Side-chain choices for a nanobody against FIV46_09890

The target was FIV46_09890, a UPF0102 protein from Alphaproteobacteria, possibly just one domain of it. Its site spanned helices, strands and the C-terminal tail, mixing hydrophobic and charged side chains. Every structure and binding outcome here came from prediction, not experiment.

Target sequence: MGSRRRKKAYQKGVLAEIVAAAWLNLKGYRIRERRFKCSYGEIDLIAERGKTIIFVEVKARGTAQEAAEAIQRPQRQRISRAANWYIARHLPEADAAHFGYRFDSILLVPWRWPCHILDAWQEES

Starting nanobody: QVQLVESGGGLVQAGGSLTLSCVASGRTSSIYIMGWFRQAPGKEREFVAAINTRRGNTNYADSVKGRFTISRDDAKNTVYLQMNSLKPEETAVYYCAASRYPIINDAEDMYHYWGQGTQVTVSS

Computed backbone of the complex, before any changes:
């Protein structure tokens, strides 16, 4: 009865981001930002490993089907704008040229391990 | 400190083709993205296509996918927009734009340098 209310607790919120950040830490990423906000949008997590910076959308849903739904173009565009703003503010131009950038998702569904999807979307070509 | 000059605009019949060019000069080493926007009379300027000058990946507005192709010269200072199967509603001033940001985006405020524009007119 009350266990179904935990589905809503996994939706984009503080607990979901904490779990996702911990998962990334276990995989060797260093968290640069959590819940990064700017006028163009927000990014749930920004992390780095080696010469790669990842911009992560955390999807907390009640079922795996809901969590696996594709991120829609308007949201992808907002995340991309925020990522560019972050890079411009936090990386000197010379350093920015040497990093790789990737957009990932972390799917969180109750009673299942986090699912880290690398390269969940790219700049559309 | 970067100048963009468009060329290739003109009059074309519906269903026809046209190639636009944009030449960049000045401090072009700071440019990651080059692309095209267009503005029809009475409408807001809209994204058409862009290319990452270092990675080579491209992005297109949904309305032009499959008909338009953006490319660049190996010399890295010129980009082209090949426009095929043109429609009358694509009549607009086409602007070249360039960005110092490394990720392609369709929002015009992400672009730092702009050309003067070239008129494309598609007759029915």
């Amino acid at each position: 009865m009350g266990s179904r209310r935990r589905k809503k607790a996994y939706q984009k919120g503080v607990l979901a981001e904490i779990v996702a950040a911990a998962w990334l830490n276990l995989k060797g990423y260093r968290i640069r930002e959590r819940r990064f906000k700017c006028s163009y949008g927000e990014i749930d997590l920004i992390a780095e490993r080696g010469k790669t910076i990842i911009f992560v959308e955390v999807k907390a849903r009640g079922t795996a089907q809901e969590a696996a739904e594709a991120i829609q173009r308007p949201q992808r565009q907002r995340i991309s704008r925020a990522a560019n703003w972050y890079i411009a503010r936090h990386l000197p131009e010379a350093d920015a040229a040497h990093f790789g950038y990737r957009f990932d998702s972390i799917l969180l569904v109750p009673w299942r391990w986090p699912c880290h999807i690398l390269d969940a979307w790219q700049e559309e070509s | 400190q970067v100048q963009l000059v468009e060329s290739g605009g003109g009059l074309v019949q519906a269903g026809g083709s046209l190639t636009l060019s944009c030449v960049a000069s000045g401090r072009t080493s700071s440019i990651y993205i080059m692309g095209w926007f267009r503005q029809a009379p009475g409408k807001e300027r809209e994204f058409v296509a862009a290319i990452n000058t270092r990675r080579g990946n491209t992005n297109y507005a949904d309305s032009v996918k499959g008909r338009f192709t953006i490319s660049r010269d190996d010399a890295k200072n010129t980009v082209y927009l090949q426009m095929n199967s043109l429609k009358p509603e694509e009549t607009a001033v086409y602007y070249c734009a360039a960005s110092r940001y490394p990720i392609i985006n369709d929002a015009e405020d992400m672009y730092h340098y702009w050309g003067q524009g070239t008129q494309v007119t598609v007759s029915s």

Residues were numbered sequentially along each chain, not by an antibody scheme. Every change was in the binder, whose CDR3 made most of the starting contacts.

1. I103->F was expected to make little difference and was not kept. In CDR3, isoleucine had packed against the target's N84, I87, F103 and E123. Phenylalanine kept the backbone hydrogen bond to N84 and traded I87 for the target's F55, A83 and Y101. Binder N57 lost its hydrogen bond to E123, so gains and losses may have balanced.

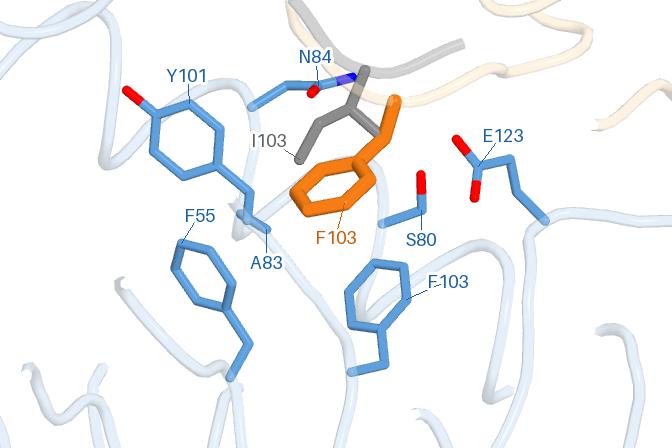
I103->F near target F55, A83 and N84, with the old side chain gray, the new one orange and target residues blue. Throughout, dashed lines are the polar contacts of just the one model drawn; the description keeps to bonds found in a majority of the models.

2. N105->S was expected to hurt, and the starting design stayed. This CDR3 asparagine had hydrogen-bonded to the backbone of target Q77 and rested against R81. Serine may have been too short to do the same, but the variant could not be placed reliably on the target.

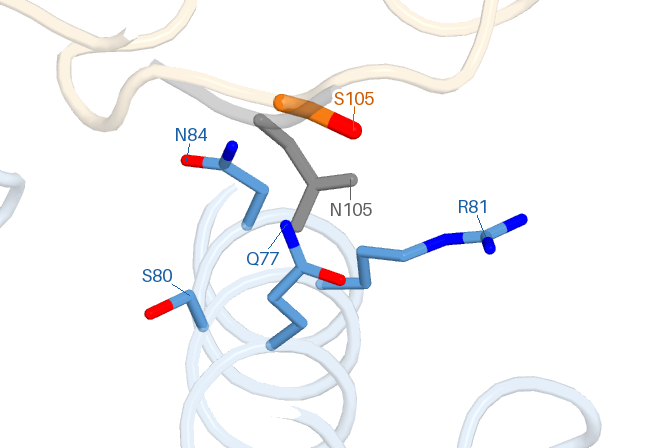
N105->S beside target Q77, S80, R81 and N84.

3. D106->H left predicted binding about level and was dropped. The CDR3 aspartate had a salt bridge with target R73 and a hydrogen bond to Q77, whereas histidine only grazed Q77. Those polar links apparently contributed little.

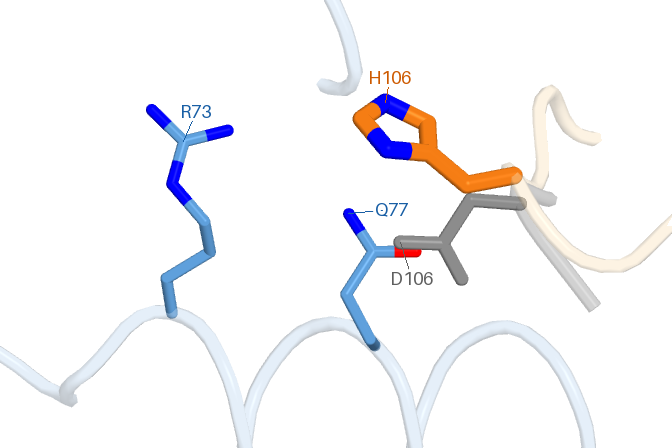
D106->H with target R73 and Q77.

4. Y101->W + D106->H + A107->Y, all in CDR3, was expected neither to help nor to hurt, and was set aside. Tryptophan covered target N84 and A88 as tyrosine had. H106 gave up the R73 salt bridge but bonded to Q77 through backbone, and Y107 extended alanine's contact with R81 to Q77 and R78. Binder N57 and I104 lost hold of target E123, perhaps offsetting the added packing.

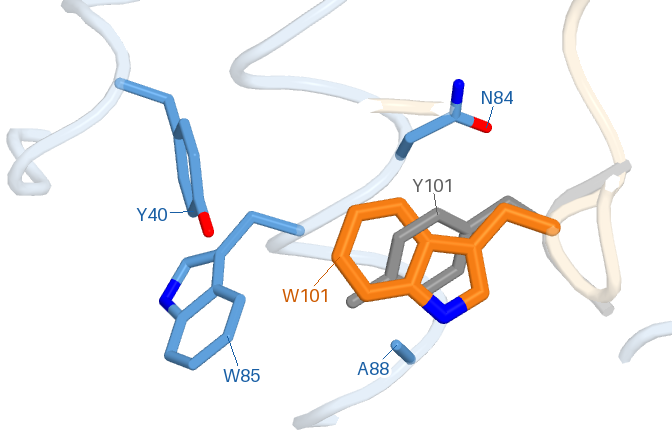
Y101->W near target Y40, N84, W85 and A88.

5. The expected effect of Y101->L + M110->L was to hurt, so neither was retained. In CDR3, tyrosine had lain against target N84 and A88, and methionine against Y40 and R81. No dependable model of the complex emerged, and the two leucines' effects could not be separated.

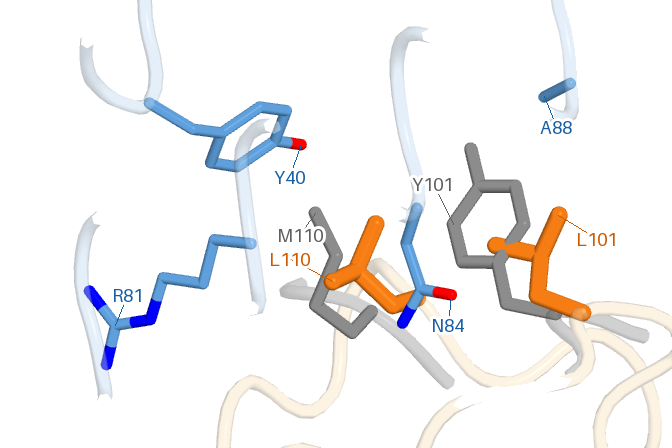
M110->L and Y101->L with target Y40, R81, N84 and A88.

6. S30->K, in CDR1, had no clear predicted effect and was not adopted. Lysine could in principle pair with the target's acidic E93, but like serine it merely brushed that residue.

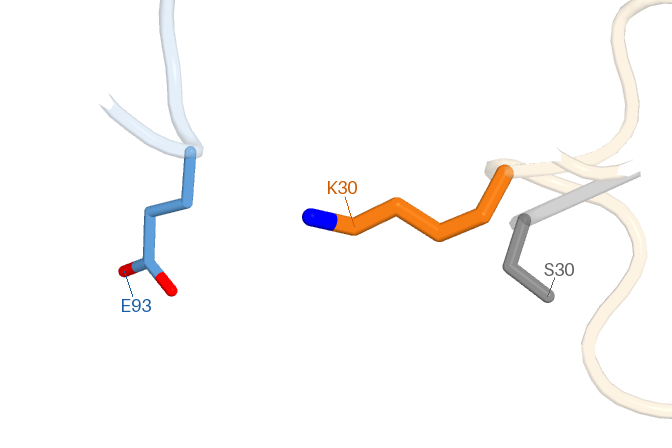
S30->K beside target E93.

7. N105->H + M110->F was expected to hurt and was discarded. Rings replaced the asparagine that had met target Q77 and R81 and the flexible methionine that had met Y40 and R81. Crowding around R81 was one possibility, though the binding geometry was too uncertain to tell.

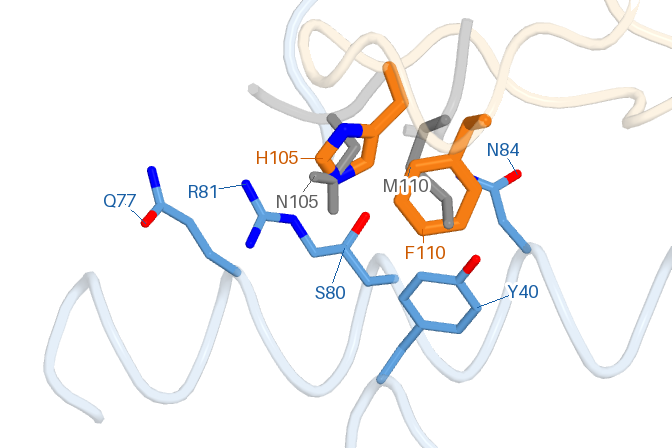
N105->H and M110->F with target Y40, Q77, S80, R81 and N84.

8. I103->Y was expected to hurt, leaving the start as the best design so far. No trustworthy placement was found for comparison with isoleucine's packing on target I87 and F103. Since phenylalanine had been tolerated, the likely problem was tyrosine's extra hydroxyl, which needs room and a hydrogen-bond partner in such hydrophobic surroundings.

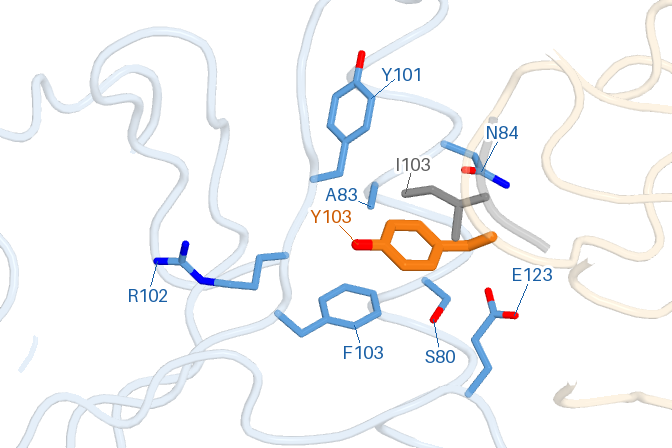
I103->Y among target S80, A83, N84, Y101, R102, F103 and E123.

9. N59->T + D106->S + M110->E was expected to help and became the best design so far. In CDR2, T59 kept asparagine's contact with target E124, reached S125 and hydrogen-bonded to the E123 backbone. S106 lost aspartate's links to R73 and Q77, only skimming the latter. E110 exchanged methionine's packing on Y40 and R81 for a salt bridge with R81 and a hydrogen bond to N84. An acid plausibly suited that basic, polar patch, but no single change could be credited.

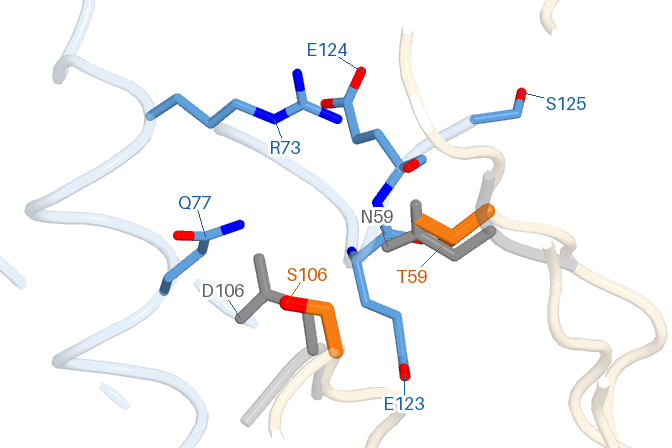
N59->T and D106->S with target R73, Q77, E123, E124 and S125.

10. Y101->L was expected to help and was carried forward. Tyrosine had touched target N84 and A88, while leucine touched only N84, and binder N105 lost its hydrogen bond to Q77. These contacts did not explain the gain. Leucine had fared worse alongside L110 in variant 5, so its neighbours probably mattered.

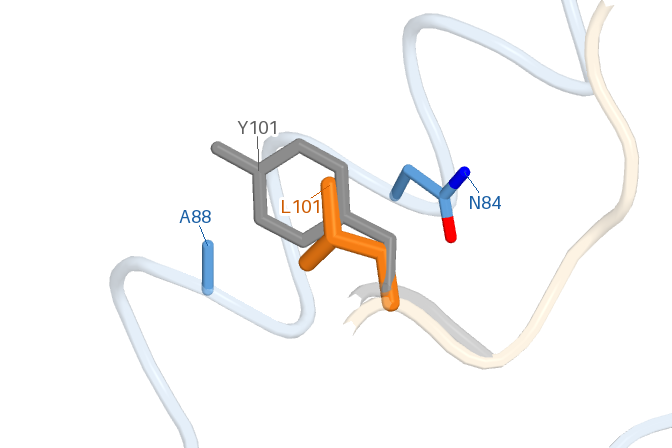
Y101->L beside target N84 and A88.

11. With N57->L, predicted binding hardly moved, and asparagine stayed. Its hydrogen bond from CDR2 to target E123 gave way to leucine's glancing contact with Q122 and E123. Binder I103 gained packing on target I87, which may have compensated.

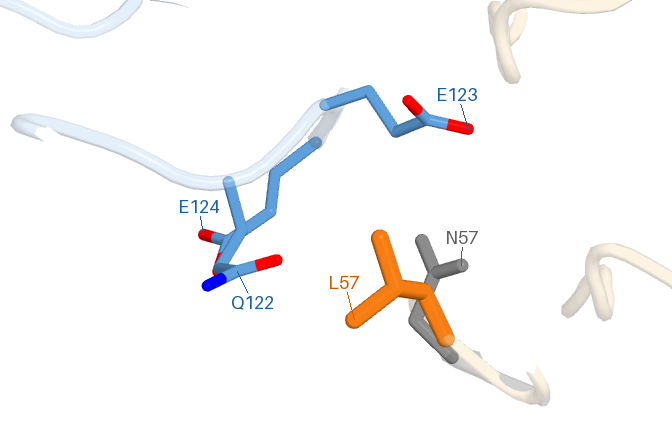
N57->L near target Q122, E123 and E124.

12. I103->F was expected to help on this background and was kept. Isoleucine had contacted the target's S80, N84, F103 and E123. The ring left S80, added the target's F55, A83 and Y101, and preserved the backbone bond to N84. Binder Y32 also met target Y101, and binder R100 met E93. Fuller hydrophobic packing was a plausible cause, but similar packing had brought no gain in variant 1, suggesting dependence on the intervening changes.

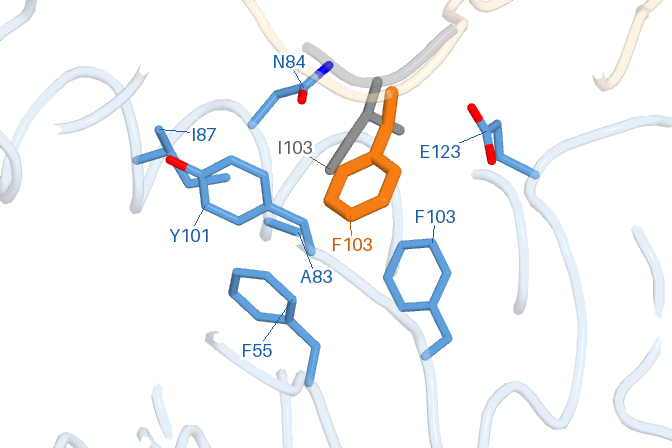
I103->F among target F55, A83, N84, I87, Y101, F103 and E123.

13. T59->N + L101->Y + F103->I was expected to hurt greatly and was rejected. N59 lost target S125, while binder Y101 touched N84 and A88 just as leucine now did. I103 picked up I87 but lost the target's F55 and Y101, and binder N52 lost its hydrogen bond to E123. The three reverted positions evidently mattered as a group, though their shares were unresolved.

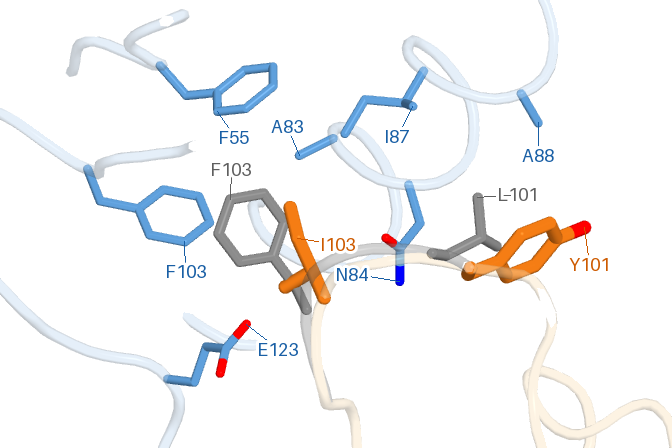
F103->I and L101->Y with target F55, A83, N84, I87, A88, F103 and E123.

14. F103->I + N105->S was expected to hurt badly, so the best design so far stood. Isoleucine gained the target's S80 and I87 but let go of its F55, A83, Y101 and E123. Serine scarcely reached R81, where asparagine had packed. Binder Y32 and N52 also lost contacts. Variants 2 and 12 suggested that both changes contributed.

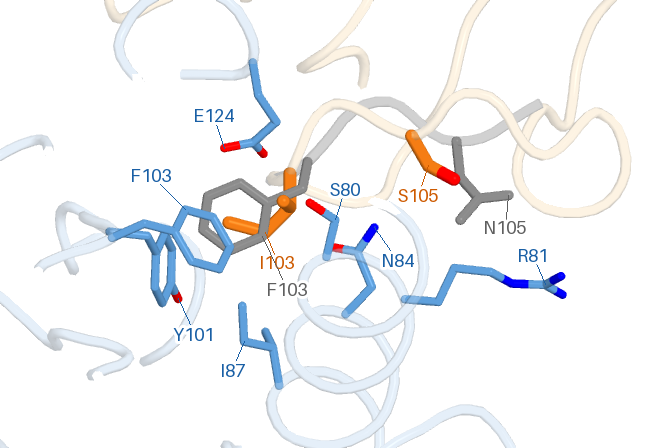
F103->I and N105->S with target S80, R81, N84, I87, Y101, F103 and E124.

15. Y32->M + D109->Q was expected to help, and both were kept. In CDR1, tyrosine had hydrogen-bonded to the backbone of target A96 and F99 and packed on the target's A97 and Y101. Methionine simply packed on A96 and Y101. In CDR3, glutamine gave up aspartate's salt bridge with target R81, which binder E110 still engaged. A second acid may have been redundant, but the contacts did not account for the improvement or assign it to either change.

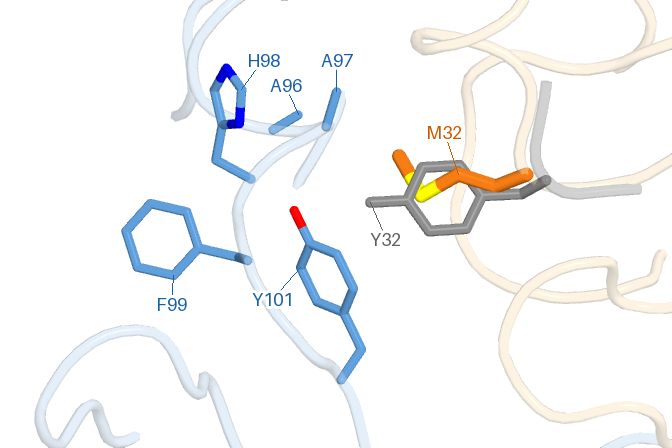
Y32->M near target A96, A97, H98, F99 and Y101.

Variant 15 was the best overall, with a confidently modelled interface and predicted binding far better than the start. It carried Y32->M + N59->T + Y101->L + I103->F + D106->S + D109->Q + M110->E.

Final nanobody: QVQLVESGGGLVQAGGSLTLSCVASGRTSSIMIMGWFRQAPGKEREFVAAINTRRGNTTYADSVKGRFTISRDDAKNTVYLQMNSLKPEETAVYYCAASRLPFINSAEQEYHYWGQGTQVTVSS

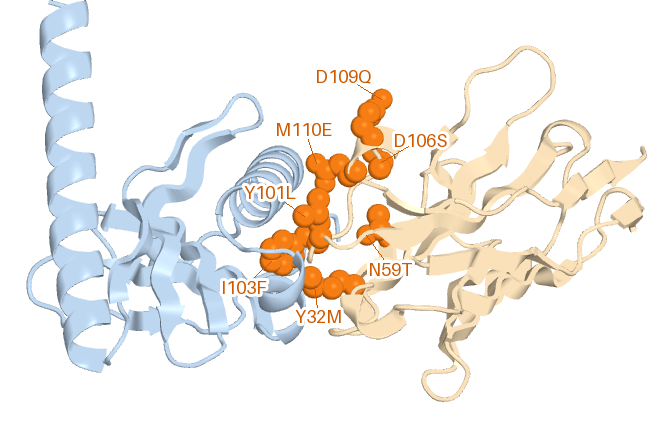
The final complex, with the target pale blue, the binder pale orange and side chains that differ from the start as orange spheres.

The predictions favored an interface centred on CDR3. With the other changes in place, binder position 103 preferred phenylalanine, set against the target's F55, A83, Y101 and F103, and position 101 preferred leucine beside N84 and A88. Asparagine at 105 and glutamate at 110 met target R81. Binder N52, N57 and the I104 backbone hydrogen-bonded to target E123, with T59 alongside E124, while binder R55, D62 and R100 paired with target D119, R73 and E93. Support for M32, T59, S106, Q109 and E110 came only from combined changes.

The predictions argued against tyrosine at binder position 103, serine at 105, and the tested combinations placing leucine or phenylalanine at 110. Acids at 106 and 109 appeared dispensable. Overall, they favored a snug hydrophobic centre with selective polar partners around it, rather than the greatest number of bonds.